Engineer: Which surface does this nanobody cover on its target, the HDIG domain protein from Shuttleworthia?

The target is MIQLSEQVNPDYIILVEDILSDADFQSLEQYRQHISSNRLQHSINVSYLSWWLARKMNADERMAARAGLLHDFCMYDFYDPANACNESQLLHHPKVAAETSRSHFEISQIEYEAILTHMYPFGPRPLSKVGWIVSHADKMSAFSEMTHVRLGLNRRGRLIPLCGNCA

The starting nanobody is QVQLVESGGGLVQPGGSLRLSCAASGIDLDNSLVGWYRQAPGKQRELVARSLSYGSPKYADSVKGRFTISRDNDKSTVYLQMNSLKPEDTAVYYCNIIQIGELFPLPLFSWGQGTQVTVSS

Modelled complex:
């Protein structure tokens, strides 16, 4: 069984520490996301998985980690009717997240576009490896959070459940 | 569940000093991003200081040279030494710790109640 160990954490954290330390970004903790997760927890999960997938796929690790972390950077409750607008949150929140991210941090066009396209196929198609990675990582993280299934990689590089809940 | 407890706030005159503490029972500080934040009435919470287990700490421009973040890993405690305090430093101060240890971490991430610092003549 392949596990990510503590020895990779310094390589990940350095890429995203400015975002993780930002008080506006940390305020995402107050928004519910998936069953037992909040938006901050979900954003970290997507970021970490995007970073790992980028390493495996020879994509830009920094851009994947950062775009994954910022993909839901929206400082409002998606489920509050007072925040309704004339389009669904599936289409709206990626635009808000991309603009909020650009106003708070230095991000590349690839990172900006990855955020915009993370809801494909319900929104625009990803234009880069980073965009595809973030989109897939978001869906995989949401599944893991909703089911409490922990995920890892086998020898073939396939994503499989870890027996963390079996102990 | 990790519990963070801030302490050490109080009322102090301009030019005075305080030392804030954040008790982080159950956290391995070696693998943690640690930060102190503050929120004044009617303002957004802002980063004051942050530290990783490596590299130099980083500080907000408004506190550089006056504040020092430190840690005691044996006591699982984080500190903020605040010197040369000004009325503008009046705020509720919070510590925050992010610990990353697994592929899909449920990071041990919690805010305490904060500790009030009041600087007035």
């Amino acid at each position: 069984m392949i596990q990510l160990s503590e020895q990779v954490n310094p390589d990940y954290i350095i890429l995203v520490e400015d975002i993780l330390s930002d008080a506006d970004f940390q305020s995402l903790e107050q928004y519910r996301q998936h069953i037992s997760s909040n938006r901050l927890q979900h954003s970290i999960n997507v970021s970490y998985l995007s970073w790992w997938l980028a390493r495996k796929m020879n994509a830009d690790e920094r851009m994947a980690a950062r775009a994954g972390l910022l993909h839901d950077f929206c400082m409002y409750d998606f489920y509050d009717p007072a925040n309704a607008c004339n389009e669904s949150q599936l289409l709206h929140h990626p635009k808000v997240a991309a603009e909020t991210s650009r106003s708070h941090f230095e991000i590349s066009q690839i990172e900006y576009e990855a955020i915009l396209t993370h809801m494909y196929p319900f929104g625009p198609r990803p234009l880069s490896k980073v965009g595809w990675i973030v989109s897939h990582a978001d869906k995989m993280s949401a599944f893991s959070e909703m089911t409490h299934v922990r995920l890892g990689l086998n020898r073939r590089g396939r994503l499989i459940p870890l027996c963390g809940n079996c102990a | 569940q990790v519990q963070l407890v801030e302490s050490g706030g109080g009322l102090v005159q301009p030019g005075g000093s305080l030392r804030l503490s954040c008790a982080a029972s159950g956290i391995d500080l070696d693998n943690s991003l640690v930060g102190w934040y503050r929120q004044a009435p009617g303002k957004q919470r802002e980063l004051v200081a942050r530290s990783l287990s490596y590299g130099s700490p980083k500080y907000a421009d408004s506190v550089k040279g006056r504040f020092t973040i430190s840690r005691d890993n044996d006591k699982s405690t984080v500190y903020l030494q605040m010197n040369s305090l000004k009325p503008e430093d009046t705020a509720v101060y919070y510590c925050n710790i992010i610990q990353i240890g697994e592929l899909f971490p449920l990071p041990l991430f919690s805010w305490g109640q904060g500790t009030q610092v009041t600087v007035s003549s």

Analyst: A mostly helical face and a neighbouring strand, mixing greasy and polar side chains. Every structure and binding effect here is computed, not measured. Numbering runs sequentially along each chain, without an antibody scheme.

Engineer: Each mutant is compared with the parent sequence, the best binder so far. Take R50N, P105V and F109E. Binder Arg50 lies against target Glu17 and Ser21, Phe109 against target Gln26 and Leu40, and Pro105 has no steady partner. Stronger, weaker or unchanged?

Analyst: Weaker, by prediction. No reliable pose emerges. Removing a positive charge near a glutamate could hurt, as could adding a negative one near a leucine, but the substitutions cannot be separated.

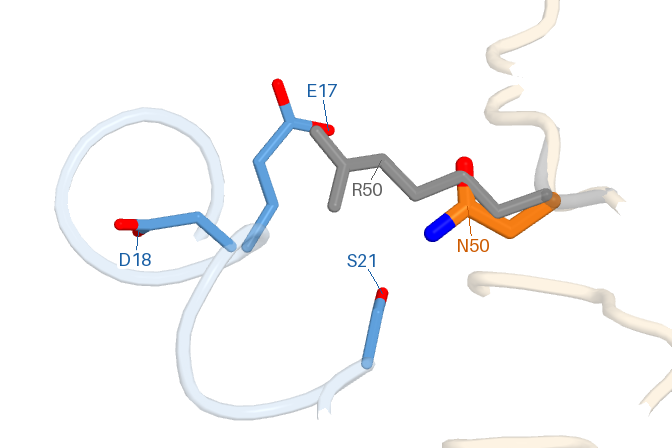
R50N overlaid on the parent's pose near target Glu17, Asp18 and Ser21, with the old side chain gray, the new one orange and target residues blue. These views use one predicted model apiece and draw its polar contacts as dashes; the text counts only contacts that most of the models share.

Engineer: Binder Ser53, in CDR2, has no lasting target contact. Would you expect poorer binding from S53L?

Analyst: Yes, weaker binding is predicted. The mutant's placement is uncertain, and the contacts don't explain the loss.

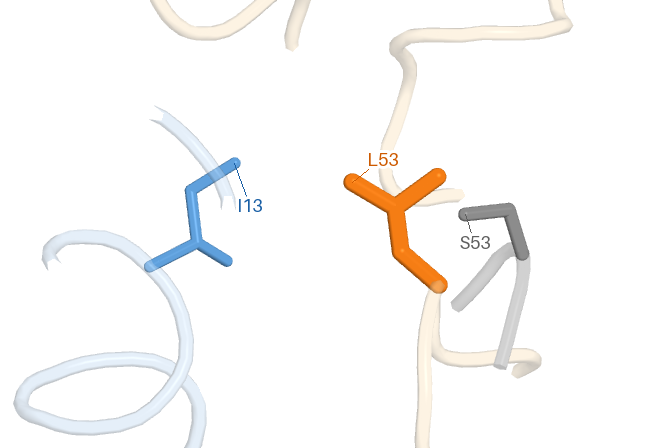
S53L overlaid on the parent's pose near target Ile13.

Engineer: In CDR3, binder Ile100 touches target Ile13, Gly101 grazes target Leu4, and Leu103 meets target Tyr48 and Leu151. Which way do I100H, G101L and L103Y shift affinity?

Analyst: Downward, the prediction says, with no dependable pose. Extra bulk or polarity might disturb the loop's fit, though no single substitution can be blamed.

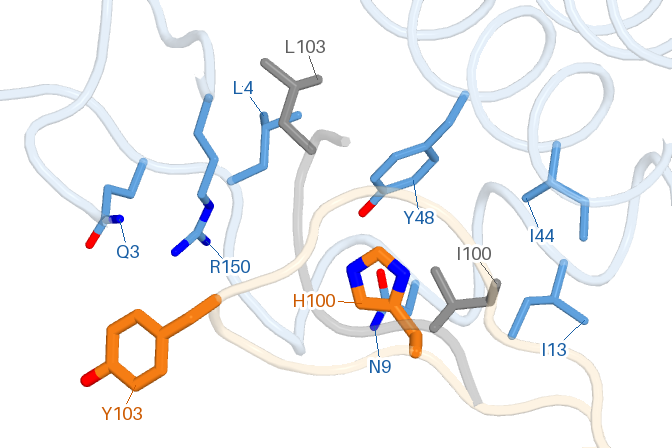
L103Y and I100H overlaid on the parent's pose, with target residues including Ile13, Tyr48 and Arg150.

Engineer: Binder Leu33, in CDR1, rests on target Leu20, Tyr54 on target Ile14, and Ile100 on target Ile13. Would L33T, Y54F and I100G compromise the hold?

Analyst: Yes, that is expected. The binder finds no convincing position, possibly because threonine and glycine offer less hydrophobic surface.

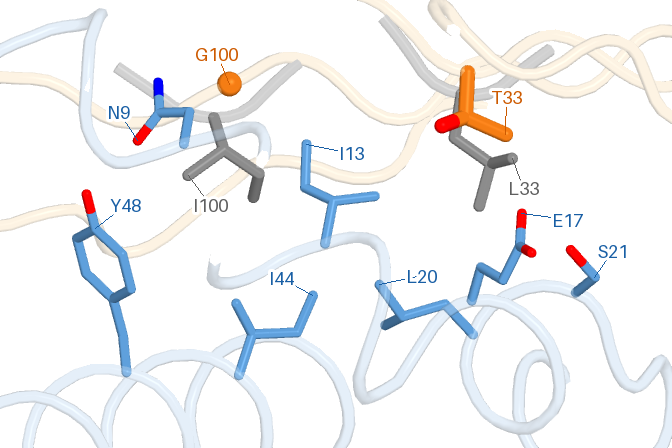
I100G and L33T overlaid on the parent's pose, with target residues including Ile13, Glu17 and Leu20.

Engineer: Binder Leu52 touches target Ile13 and Glu17, Leu103 target Tyr48 and Leu151, and Pro107 target Ile44. Do L52F, L103E and P107V improve binding?

Analyst: Yes, predicted binding goes up, and this becomes the parent sequence. Phe52 covers target Pro10 and Ile13, Glu103 forms a salt bridge with target Arg150 and touches Leu162, and Val107 meets target Gln41. Charge pairing and a ring over greasy residues both plausibly help, but neither is isolated.

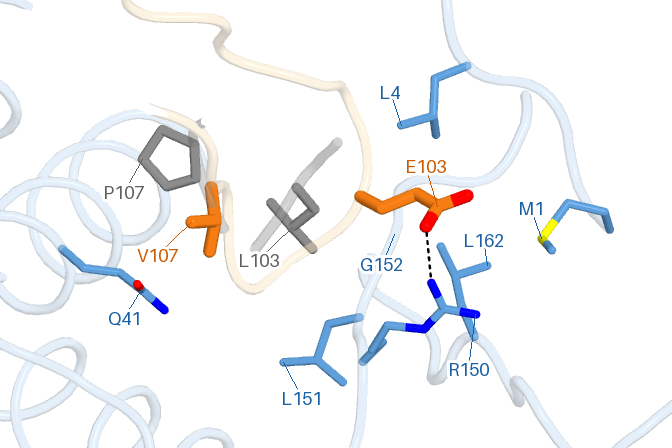
L103E and P107V, with target residues including Gln41, Arg150 and Leu162.

Engineer: Binder Arg50 now sits against target Asp18 and Ser21. Is binding enhanced by R50L?

Analyst: No, it is predicted to be greatly diminished, with no trustworthy pose. This acidic stretch probably favors a long, positive side chain, which also fits the earlier mutant carrying asparagine.

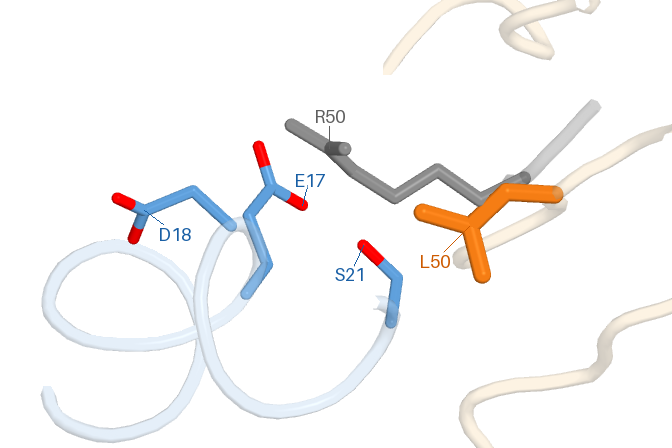
R50L overlaid on the parent's pose near target Glu17, Asp18 and Ser21.

Engineer: Binder Glu102, initially paired with target Arg150, now only brushes target Ser5, Glu6, Gly152 and Leu153. Is E102G stronger, weaker or unchanged?

Analyst: Stronger in the model, so it joins the parent sequence. Gly102 brushes the same residues, so contacts don't explain the gain. Glycine may ease the loop's turn or remove repulsion from target Glu6.

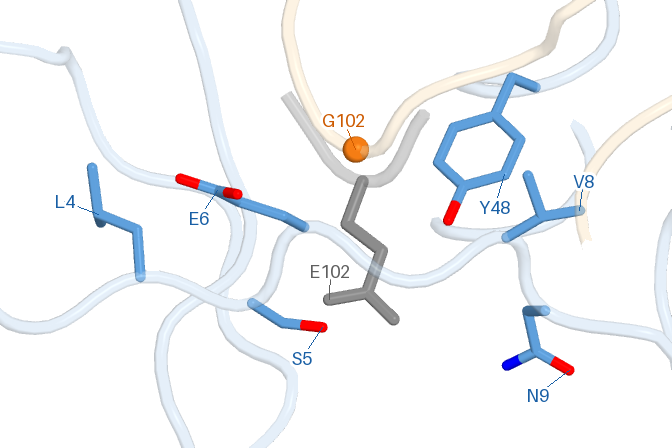
E102G, with target residues including Ser5, Glu6 and Val8.

Engineer: Binder Asp28, in CDR1, has no consistent target partner. Would you expect poorer binding from D28I?

Analyst: Yes, the mutant is predicted to bind less well. Ile28 has no steady partner either, leaving the cause unclear.

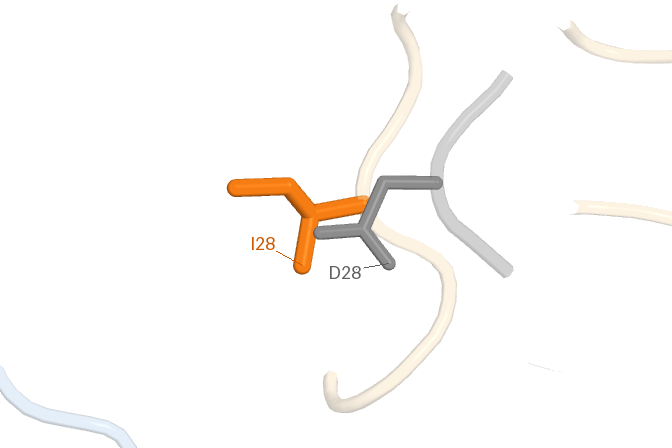
D28I, with no target residue close enough to draw.

Engineer: Binder Asn31 lightly touches target Val8. Which way does N31G move affinity?

Analyst: Downward, as modelled. Gly31 skims target Val8 and Ile13, while binder Phe52 gains target Ile14 and binder Ile100 gains target Tyr12. Those additions don't account for a loss; perhaps glycine loosens CDR1.

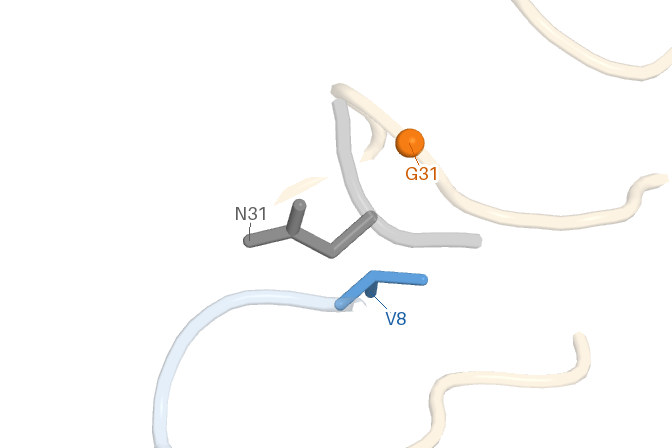
N31G near target Val8, with the parent overlaid on the mutant's pose.

Engineer: Binder Ile98 leans on target Leu20, and Ile100 now on target Val8. Would I98T with I100L compromise the hold?

Analyst: Yes, severely, according to the prediction. The pose is unreliable. Threonine brings a hydroxyl to a greasy contact and leucine alters the shape, so either could matter.

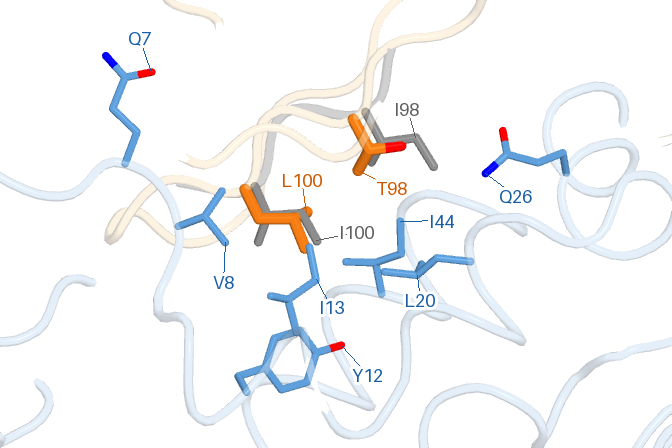
I100L and I98T, with target residues including Val8, Ile13 and Leu20.

Engineer: Does I100L alone, replacing that isoleucine against target Val8, improve binding?

Analyst: No, predicted binding is far worse. Leu100 contacts target Ile13 instead, and binder Arg50 loses target Asp18. Leucine is just as greasy, so isoleucine's shape, branched next to the backbone, probably matters. The histidine and glycine mutants are consistent with that.

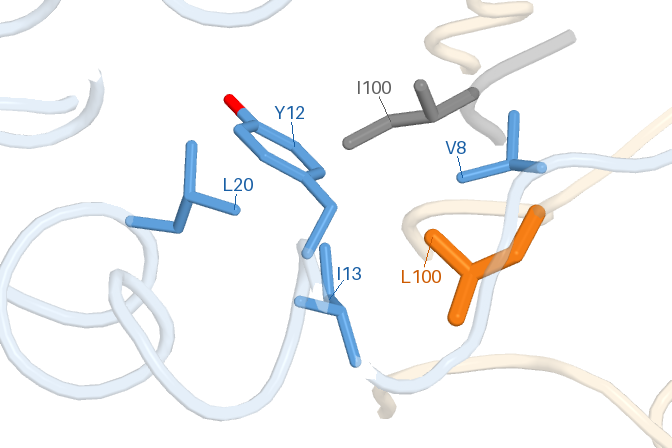
I100L, with target Val8, Tyr12, Ile13 and Leu20.

Engineer: Binder Tyr54 touches target Pro10, and Leu108 grazes target Gln41. Binder Phe104 nestles against target Asn45, Leu49 and Leu151, with a backbone hydrogen bond to the last. Is binding enhanced by Y54H, F104R and L108I?

Analyst: No, computed binding is diminished. His54 retains target Pro10, but neither Arg104 nor Ile108 holds a steady contact. Losing the ring from a largely hydrophobic site is a plausible, unproven cause.

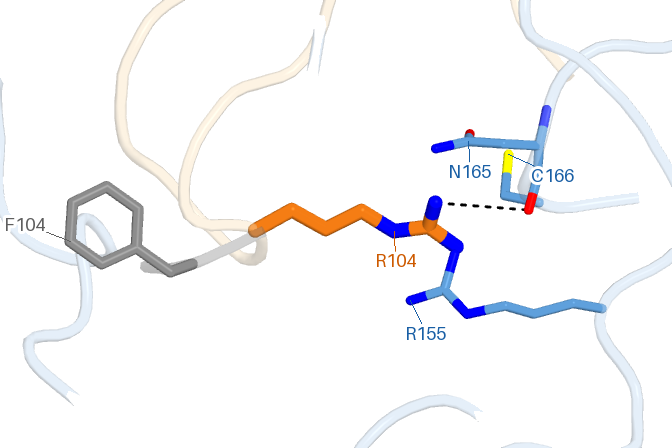
F104R near target Arg155, Asn165 and Cys166, with the parent overlaid on the mutant's pose.

Engineer: Take I98T and F104L, with binder Ile98 on target Leu20 and Phe104 in that same site. Stronger, weaker or unchanged?

Analyst: Much weaker, by prediction, and without a credible pose. Leucine may underfill the ring's space, or threonine may spoil the contact with target Leu20. Neither appears alone.

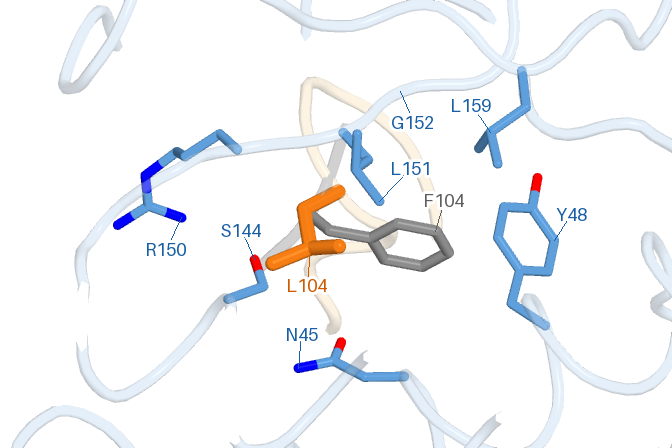
F104L, with target residues including Asn45, Tyr48 and Leu151.

Engineer: Binder Leu106 touches target Ile44 and hydrogen-bonds through its backbone to target Gln41 and Asn45. Binder Phe109 meets target Glu29 and Leu40. Would you expect poorer binding from L106D and F109L?

Analyst: No, better binding is predicted, and both enter the parent sequence. Asp106 just grazes target Gln41 and Arg150, and Leu109 rests on target Gln26. Elsewhere, binder Asn31 gains a hydrogen bond to target Val8's backbone, Phe52 reaches target Ile14, and Ile100 reaches target Leu20. The benefit may come from the whole interface settling differently.

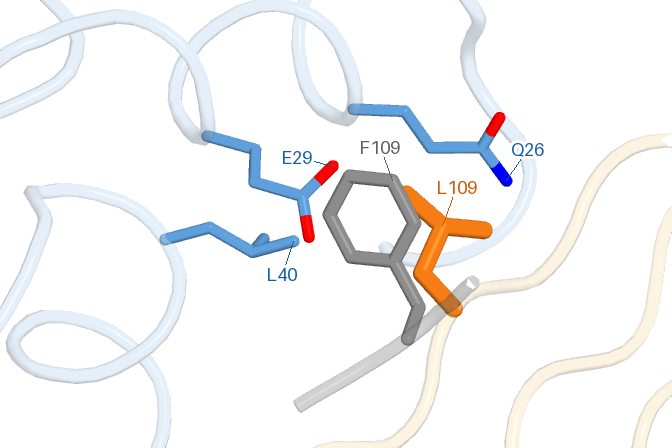
F109L, with target Gln26, Glu29 and Leu40.

Engineer: Binder Asp30 brushes target Gln7, and Leu33 lies against target Glu17 and Leu20. Which way do D30S and L33K shift affinity?

Analyst: Sharply downward in the prediction, with no settled pose. Despite the nearby glutamate, lysine may be a poor partner for target Leu20, as threonine may be, though D30S could contribute.

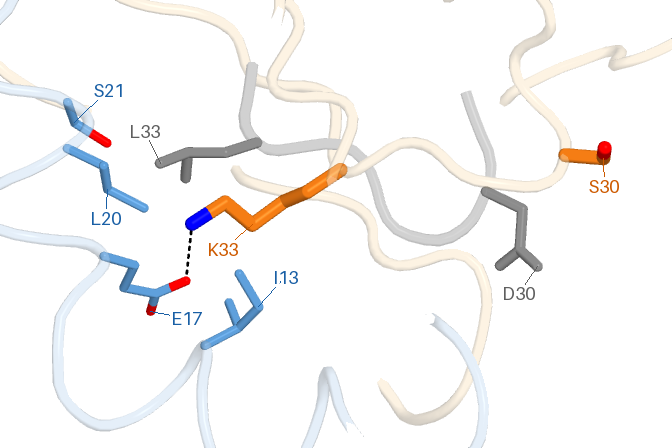
L33K and D30S, with target Ile13, Glu17, Leu20 and Ser21.

Engineer: Which design comes out best?

Analyst: The one carrying L52F, E102G, L103E, L106D, P107V and F109L. It is predicted to bind far better than the start, with moderate confidence in its interface.

Its sequence is QVQLVESGGGLVQPGGSLRLSCAASGIDLDNSLVGWYRQAPGKQRELVARSFSYGSPKYADSVKGRFTISRDNDKSTVYLQMNSLKPEDTAVYYCNIIQIGGEFPDVLLSWGQGTQVTVSS

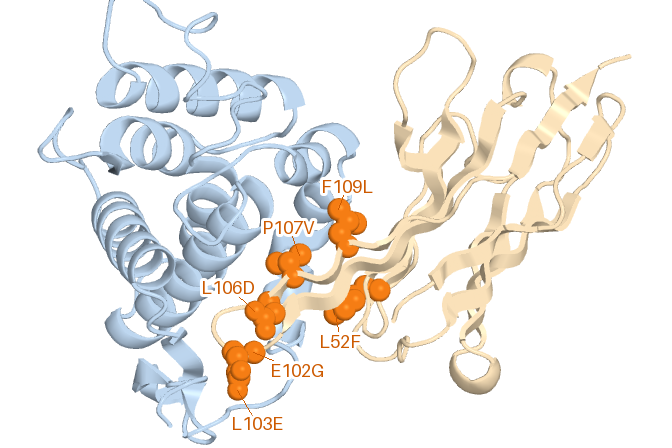
The final complex, with the target pale blue, the binder pale orange and side chains differing from the start as orange spheres.

Engineer: So what does this target want from a binder?

Analyst: The predictions favor hydrophobic side chains of the right shape, flanked by matching charges. The clearest cases are binder Ile100, against target Val8, Leu20 and Ile44, and binder Arg50, which ends up in a salt bridge with target Glu17. Glycine is preferred to glutamate at binder position 102, where its backbone finally hydrogen-bonds with target Glu6.

Evidence from combined substitutions supports binder Leu33 and Ile98 over target Leu20, Phe52 over target Pro10, Ile13 and Ile14, Phe104 against target Leu49 and Leu151, and Glu103 opposite target Arg150. Binder Tyr37 and Asn96 hydrogen-bond with target Gln26 but are never varied.

The predictions argue against neutralizing binder Arg50, reshaping Ile100 or putting polar groups on the greasy contacts. They also disfavor D28I, S53L and N31G, even though those positions have little or no target contact when changed.